Refining a nanobody against a cold-shock domain

The target is a cold-shock DNA-binding domain protein from Paenibacillus, or possibly one domain of it. The site lies mostly on its strands, with some loop residues, and mixes aromatic side chains with charged, mainly basic ones. The binder is a 118-residue nanobody. All the structures and outcomes described here come from computer predictions, not from experiments.

Target sequence: MEAETSSKRLTGTVRKFNDPKGYGFVDVDGTGERLFFHINESIEPGLGWLSYGERISFEIGEDAKGRNHAVKIKLIGGRK

Starting nanobody: QVQLQESGGGLVQPGGSLRLSCAASGSLSDDDLVGWYRQVPGKERELVATIYDGDITIFADSARGRFTISRGNAKNTVYLQMNNLKPEDTAVYYCWSAEDPFSSEETWGQGTQVTVSS

A model of the two together, with the target as the first chain:
């Protein structure tokens, strides 16, 4: 993994979350793009789940399969 | 163990359409991700589209707006409708499924060739 695309923070709304498996889907504001995410990409301590409609900020990452997914996930406004 | 079989590939002119089908030989759960990847020789397989729970879809940038994905009523068939095809869509298209998009536990079909050429 050599070159990194510069990432900027985006915002979006959680569309669905599979709590047992820890992954979900976020709709990116403004673009209509939808991304996978895993809750382990959260940078908020102790955040173990998200719900439909929750607002998050994130960056776009790309895995070795060329899939975009949300990384460095934080709740907008925080939840603690 | 689920087996995946693609069909519907072929030769088509630019601007044309193809519909790919993928039949699973066993049951796919509603929670399974199902979709399509493609591979151009010498390059890694890349995501084209996935569908979850019959209605949550994700598309690669190159496919968004041109392709649609749907799952058959019996939950063992997945379709990729490809419209406005371009030469850069030429690739082997693989049906794919996984229980978890981030797990290495995934199943691949054998692939079907799509060629977009004048």
């Amino acid at each position: 993994m050599e070159a990194e695309t510069s990432s900027k923070r985006l915002t979006g709304t959680v569309r669905k979350f599979n709590d047992p498996k820890g992954y979900g889907f976020v709709d990116v504001d403004g673009t209509g793009e939808r991304l996978f995410f895993h809750i382990n990409e959260s940078i908020e301590p102790g955040l173990g789940w998200l719900s439909y409609g929750e607002r998050i900020s994130f960056e776009i990452g790309e895995d070795a399969k060329g899939r975009n997914h949300a990384v460095k996930i934080k709740l907008i406004g925080g939840r603690k | 163990q689920v087996q995946l079989q693609e069909s519907g590939g072929g030769l088509v002119q630019p601007g044309g359409s193809l519909r790919l089908s993928c039949a699973a030989s066993g049951s796919l759960s509603d929670d399974d991700l199902v979709g399509w990847y493609r591979q151009v020789p010498g390059k890694e397989r890349e995501l084209v589209a996935t569908i979850y729970d019959g209605d949550i879809t994700i598309f690669a940038d190159s496919a968004r707006g041109r392709f649609t994905i749907s799952r058959g009523n019996a939950k063992n068939t997945v379709y990729l409708q490809m419209n406005n095809l371009k030469p850069e869509d030429t690739a082997v298209y693989y049906c794919w499924s996984a229980e978890d998009p981030f797990s290495s536990e995934e199943t691949w079909g054998q692939g079907t060739q799509v060629t977009v050429s004048s």

Residues are numbered sequentially along each chain, not by an antibody scheme. In the starting model, the binder's CDR2 lies across the target's R15, K16, F25 and R34, while CDR3 meets the target's Y23, F36, F37 and H38. L33 in the binder's CDR1 rests against the target's F25 and F36. Every swap is in the binder, and each step builds on the best design so far.

Step 1. With G54E in CDR2, the predicted interaction with the target is essentially unaffected. Neither the glycine nor the glutamate keeps up a contact with the target, although the binder's nearby I56 now touches the target's K16. A charge that finds no partner would be expected to add little. The starting design remains the best so far.

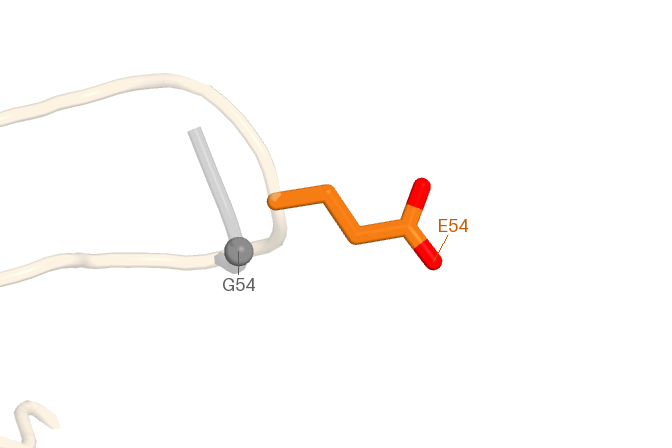
G54E is shown with no target residue near enough to draw; close-ups use gray for the old side chain, orange for the new and blue for the target. The close-ups each come from a single predicted structure, whose polar contacts are dashed; some don't hold up in repeat predictions, and the text doesn't count them.

Step 2. Compared with the best design so far, the binder carrying Y52H and I58V in CDR2 and E99K in CDR3 shows a large gain in predicted affinity. The smaller histidine keeps the tyrosine's packing against the target's K16 and F25, but gives up Y23 and a hydrogen bond to N18. Valine still meets the target's F25, R34 and F36, though no longer L35. Position 99 hydrogen-bonds to the target's K21 through its backbone, so the bond survives the charge reversal. The binder's I56 also picks up the target's K16. These contacts do not explain so large a gain, and no single swap can take the credit. All three are carried forward.

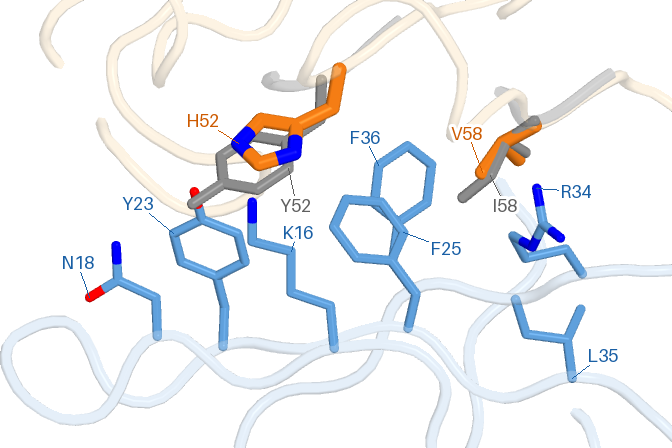
Y52H and I58V are shown with the target's K16, N18, Y23, F25, R34, L35 and F36.

Step 3. From what the model says, H52Y and V58I in CDR2, with F102D in CDR3, likely diminish binding greatly. The variant cannot be placed reliably on the target. The first two swaps restore residues that the starting interface accommodated, which makes F102D the main suspect. The binder's F102 lies against the target's Y23, F36, F37 and H38, and a short, charged aspartate is a poor substitute among aromatic rings. None of the swaps is kept.

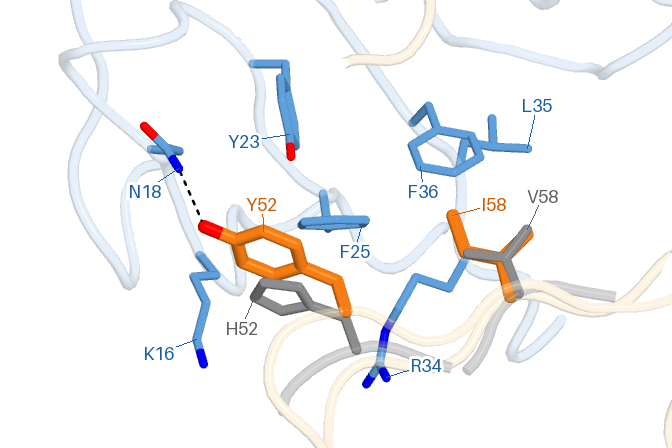
H52Y and V58I are shown with the target's K16, N18, Y23, F25, R34, L35 and F36.

Step 4. The combination of V58L in CDR2 with D100G and P101I in CDR3 is probably far looser than the best design so far. No dependable arrangement of the complex emerges. Beforehand, V58 meets the target's F25, R34 and F36, and D100 meets its K21 and Y23. P101 rests on the target's Y23 and F36 and makes a backbone hydrogen bond to R67. Adding glycine while removing proline may leave CDR3 too flexible, though the leucine could also contribute. The step 2 design stays.

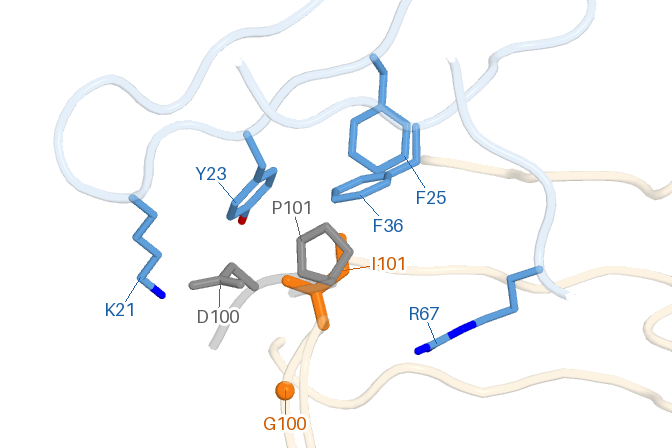
P101I and D100G are shown with the target's K21, Y23, F25, F36 and R67.

Step 5. For the variant with D31A and L33D in CDR1 and D100T in CDR3, the computed affinity declines steeply. D31 only grazes the target's Y23, and alanine loses even that. L33 lies against the target's Y23, F25 and F36, whereas aspartate makes no lasting contact. Threonine at 100 merely brushes the target's K21 and loses Y23, and the binder's T50 comes away from the target's F36. The aromatic patch is less well covered, with nothing gained in return, which plausibly explains the decline. The swaps are discarded.

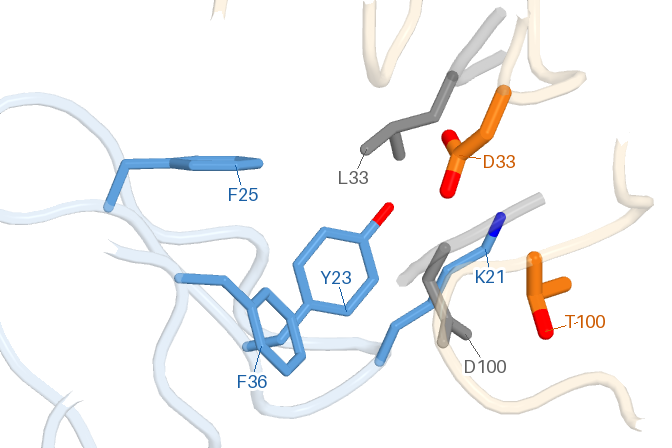
D100T and L33D are shown with the target's K21, Y23, F25 and F36.

Step 6. With H52R alone, the modelled interaction suffers badly, and the binder's position becomes uncertain. In CDR2, H52 sits against the target's K16 and F25. Arginine would bring a long, positively charged side chain next to that lysine, so repulsion or crowding is a reasonable explanation. Both histidine and tyrosine can occupy this spot, suggesting that it suits a ring with little or no charge. Histidine stays.

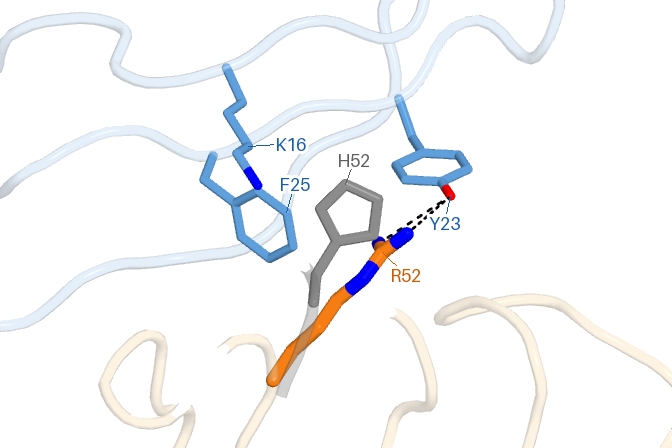
H52R is shown with the target's K16, Y23 and F25.

Step 7. Against the best design so far, the binder carrying L33T in CDR1, T57S in CDR2 and F102L in CDR3 shows a large loss of predicted affinity. The model finds no convincing fit. T57 bonds to the target's R34 through its backbone, which serine could in principle do too. The other swaps shrink side chains that meet the target's Y23 and F36, and leucine lacks the flat face that F102 offers these rings. Their separate effects are unknown, and none is kept.

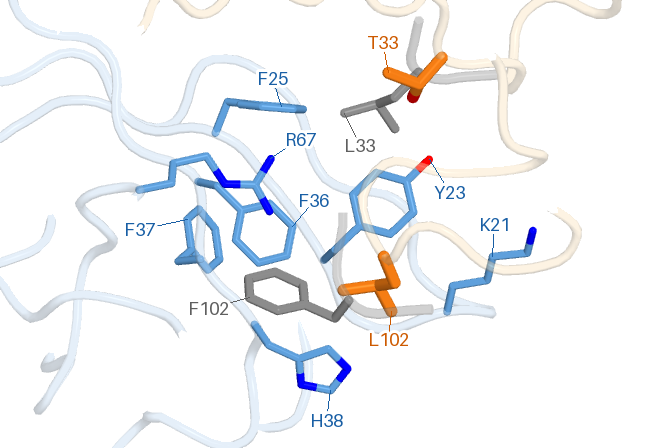
F102L and L33T are shown with the target's K21, Y23, F25, F36, F37, H38 and R67.

Step 8. According to the model, L33V in CDR1, T57K in CDR2 and D100T in CDR3 likely weaken binding a great deal. There is no trustworthy structure from which to read new contacts. Lysine at 57 would put a positive charge where the backbone meets the target's R34, while threonine at 100 removes a negative charge beside its K21. Both could be unfavorable on a basic surface, but they cannot be separated from the shortening of L33. The step 2 design stands.

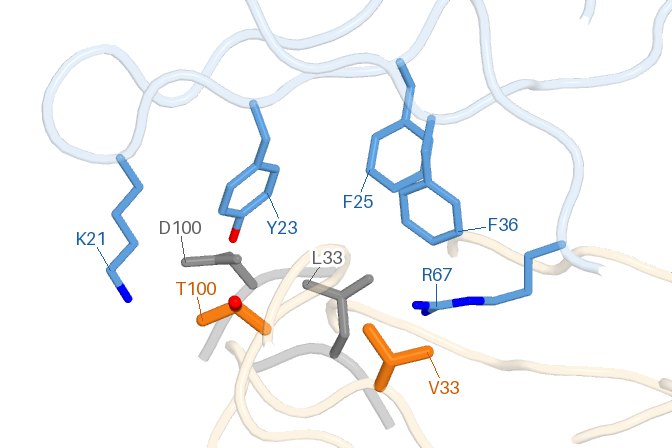
L33V and D100T are shown with the target's K21, Y23, F25, F36 and R67.

Step 9. The single CDR3 swap F102Y is probably far tighter than the best design so far. Tyrosine preserves the phenylalanine's packing against the target's Y23, F36, F37 and H38. It also reaches the target's H69 and hydrogen-bonds both to that residue and to the backbone of F37 and H38. The only chemical difference is a hydroxyl group, so the gain probably comes from engaging polar partners while the ring stays in place. Y102 is carried forward.

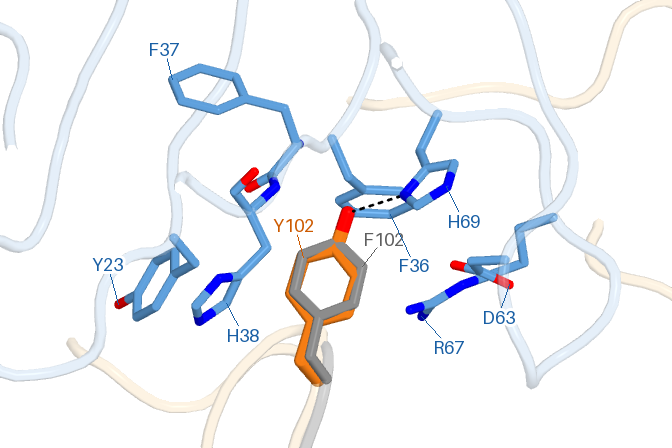
F102Y is shown with the target's Y23, F36, F37, H38, D63, R67 and H69.

Step 10. For the variant with L33A in CDR1 and D53E and G54E in CDR2, the predicted affinity improves. E53 trades the aspartate's salt bridge with the target's K16 for packing against K16 and Y23 and a hydrogen bond to Y23. E54 now forms salt bridges with the target's R15 and K16. Alanine at 33 lets go of the target's F36, as does the binder's T50, while H52 shifts onto F36 and away from K16 and Y23. G54E makes no contact in step 1, so its role here seems to depend on the surrounding residues. The leucine at 33 is evidently dispensable in this setting. All three swaps are kept, with the credit belonging to the set.

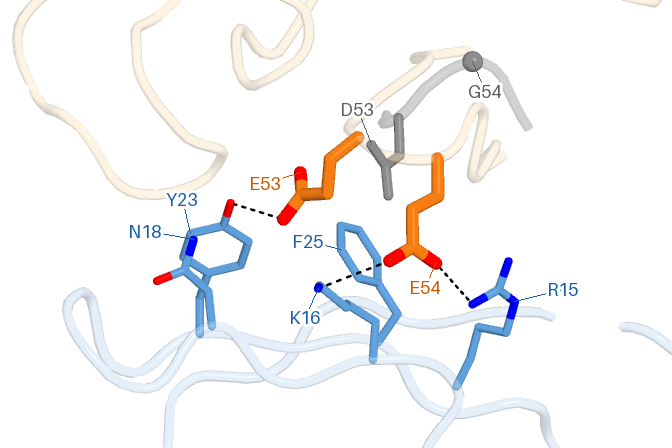
D53E and G54E are shown with the target's R15, K16, N18, Y23 and F25.

Step 11. With S103R in CDR3, the computed interaction suffers severely, and no reliable complex is predicted. S103 makes a backbone hydrogen bond to the target's K65. Arginine has the same backbone, but would add bulk and positive charge near the target's K65 and R67, either of which could unseat the loop. Serine stays.

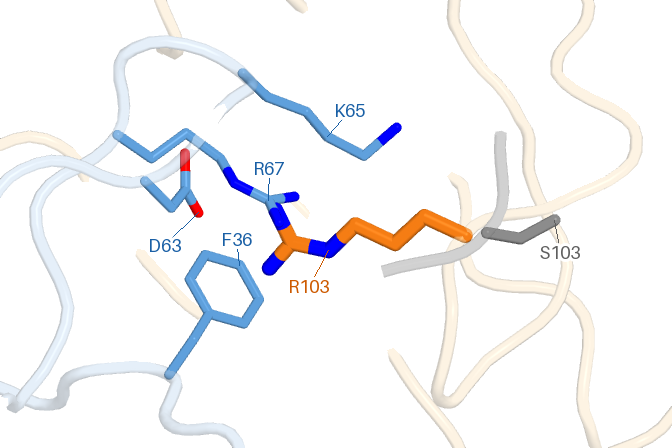
S103R, overlaid on the earlier design's pose, is shown with the target's F36, D63, K65 and R67.

Step 12. Relative to the best design so far, the binder carrying E53D in CDR2 shows a sharp loss of predicted affinity. Its placement is no longer clear. Aspartate keeps the charge but is shorter by one methylene group, and may fail to reproduce the glutamate's packing and hydrogen bond with the target's Y23. Earlier designs accommodate D53, so the need for length appears specific to the setting with A33 and E54. Glutamate stays.

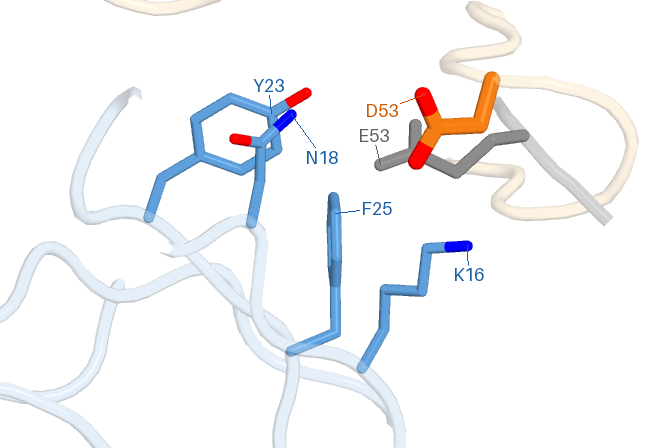
E53D is shown with the target's K16, N18, Y23 and F25.

Step 13. The model suggests that E53V and E54G in CDR2, with Y102R in CDR3, reduce binding substantially. It cannot settle on a bound position. The CDR2 swaps remove the carboxylates that engage the target's Y23, R15 and K16. Arginine at 102 replaces the ring and hydroxyl that fit against the target's F37, H38 and H69. Both loops lose well-matched groups at once, so neither can be blamed alone. The step 10 design stays.

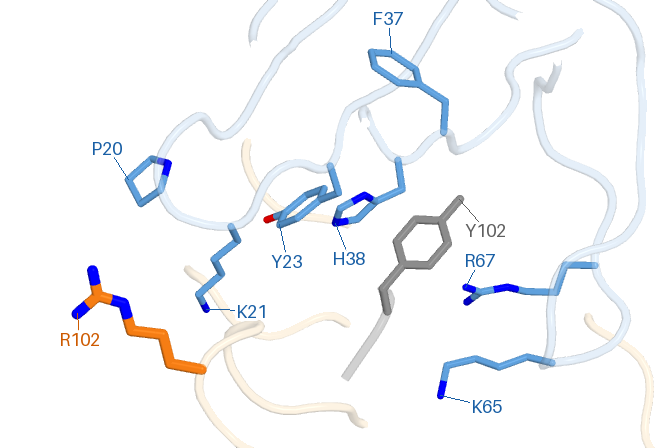
Y102R, superimposed on the earlier design's pose, is shown with the target's P20, K21, Y23, F37, H38, K65 and R67.

Step 14. The CDR3 set P101D, Y102R and S103Q is probably much looser than the best design so far. The model offers no credible docking. P101 and Y102 together cover the target's Y23, F25, F36, F37 and H38, and charged replacements would be costly to bury against those rings. Glutamine also enlarges the residue whose backbone holds the target's K65. The set is dropped.

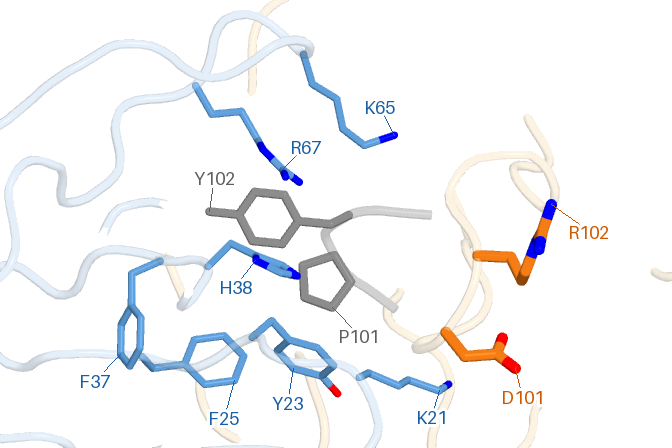
Y102R and P101D, placed on the earlier design's pose, are shown with the target's K21, Y23, F25, F37, H38, K65 and R67.

Step 15. For the variant with E54D in CDR2 and D100E and S103W in CDR3, the predicted affinity falls a long way. D54 keeps the salt bridge to the target's K16 but loses R15. E100 stays on the target's Y23 and moves its salt bridge from K21 to R67. W103 retains the backbone bond to the target's K65 and lies against K65 and R67. Elsewhere, the binder's D31 pairs with the target's K21, and E53 bonds to the target's K16 and N18. However, the binder's L47, H52 and E53 lose their packing against the target's R67, F36 and Y23, respectively. The lost packing may outweigh the new bonds, but such mixed changes give no clear explanation. None of the swaps is kept.

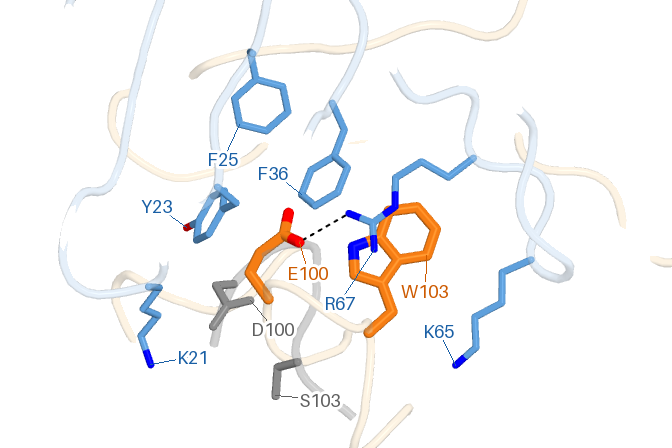
D100E and S103W are shown with the target's K21, Y23, F25, F36, K65 and R67.

Step 16. With H52Y in CDR2 and D100I and E106D in CDR3, the predicted interaction suffers greatly. The complex has no well-defined geometry. H52 by now sits against the target's F25 and F36, where a larger ring may fit less easily. Isoleucine cannot make D100's salt bridge to the target's K21, and the shorter aspartate may not reach the target's K65 as E106 does. Any of these could matter, and all are discarded.

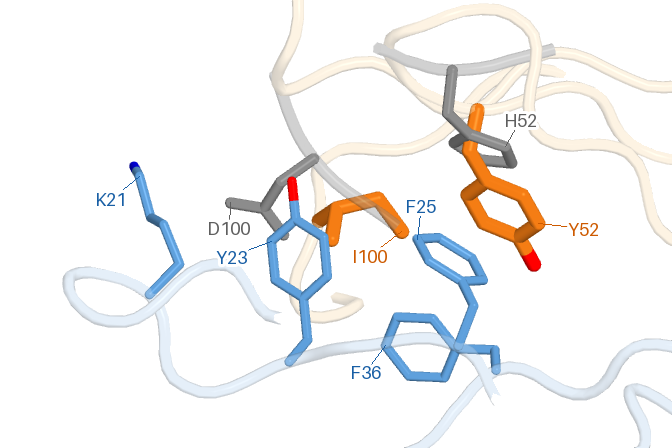
D100I and H52Y are shown with the target's K21, Y23, F25 and F36.

Step 17. Compared with the best design so far, the binder carrying I56R in CDR2 and P101Y and S103I in CDR3 shows a large drop in computed affinity. Its orientation on the target is unresolved. I56 nestles among the target's R15, K16, F25 and R34, where arginine would face like charges. The other swaps add bulk where the CDR3 backbone bonds to the target's R67 and K65. Repulsion and crowding are both plausible, and the swaps are not kept.

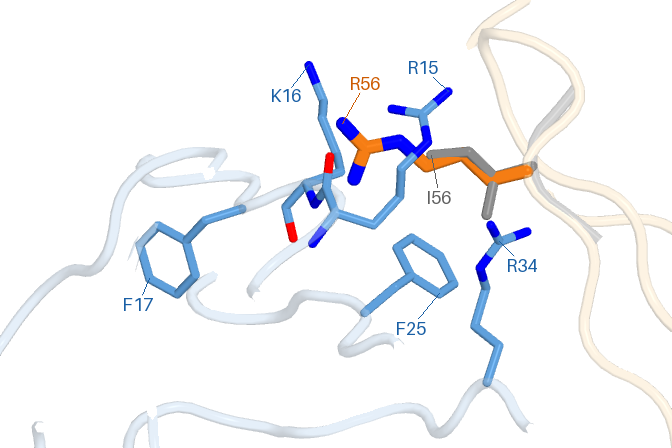
I56R, laid over the earlier design's pose, is shown with the target's R15, K16, F17, F25 and R34.

The best design overall is the one from step 10, which carries L33A, Y52H, D53E, G54E, I58V, E99K and F102Y. It is predicted to bind far better than the start, and its interface is modelled with confidence.

Final nanobody: QVQLQESGGGLVQPGGSLRLSCAASGSLSDDDAVGWYRQVPGKERELVATIHEEDITVFADSARGRFTISRGNAKNTVYLQMNNLKPEDTAVYYCWSAKDPYSSEETWGQGTQVTVSS

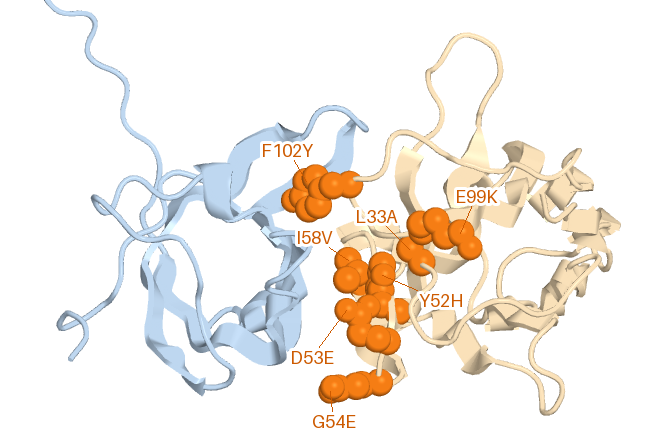
The whole final complex is shown with the target in pale blue, the binder in pale orange and the side chains that differ from the start as orange spheres.

The predictions favor a binder that covers this target's aromatic rings and offers acidic partners to the basic residues around them. In CDR3, tyrosine at 102 has the clearest support, supplying a ring for the target's Y23 and F36 and hydrogen bonds to its F37, H38 and H69. Beside it, the favored design keeps a compact proline at 101 and a small serine at 103, with D100 and E106 paired to the target's K21 and K65.

In CDR2, the predictions favor histidine at 52 and branched hydrophobic residues at 56 and 58, all against the target's F25. Glutamates at 53 and 54 work as a pair in the final setting, reaching the target's Y23, R15 and K16. Binder positions 57 and 99 contribute through their backbones, and 33 need not touch the target.

The clearest things to avoid are arginine at 52 or 103 and shortening E53 in the final design, since each alone causes a large predicted loss. Removing the ring at 102 or replacing D100 or P101 also looks unfavorable, although that evidence comes only from combined swaps.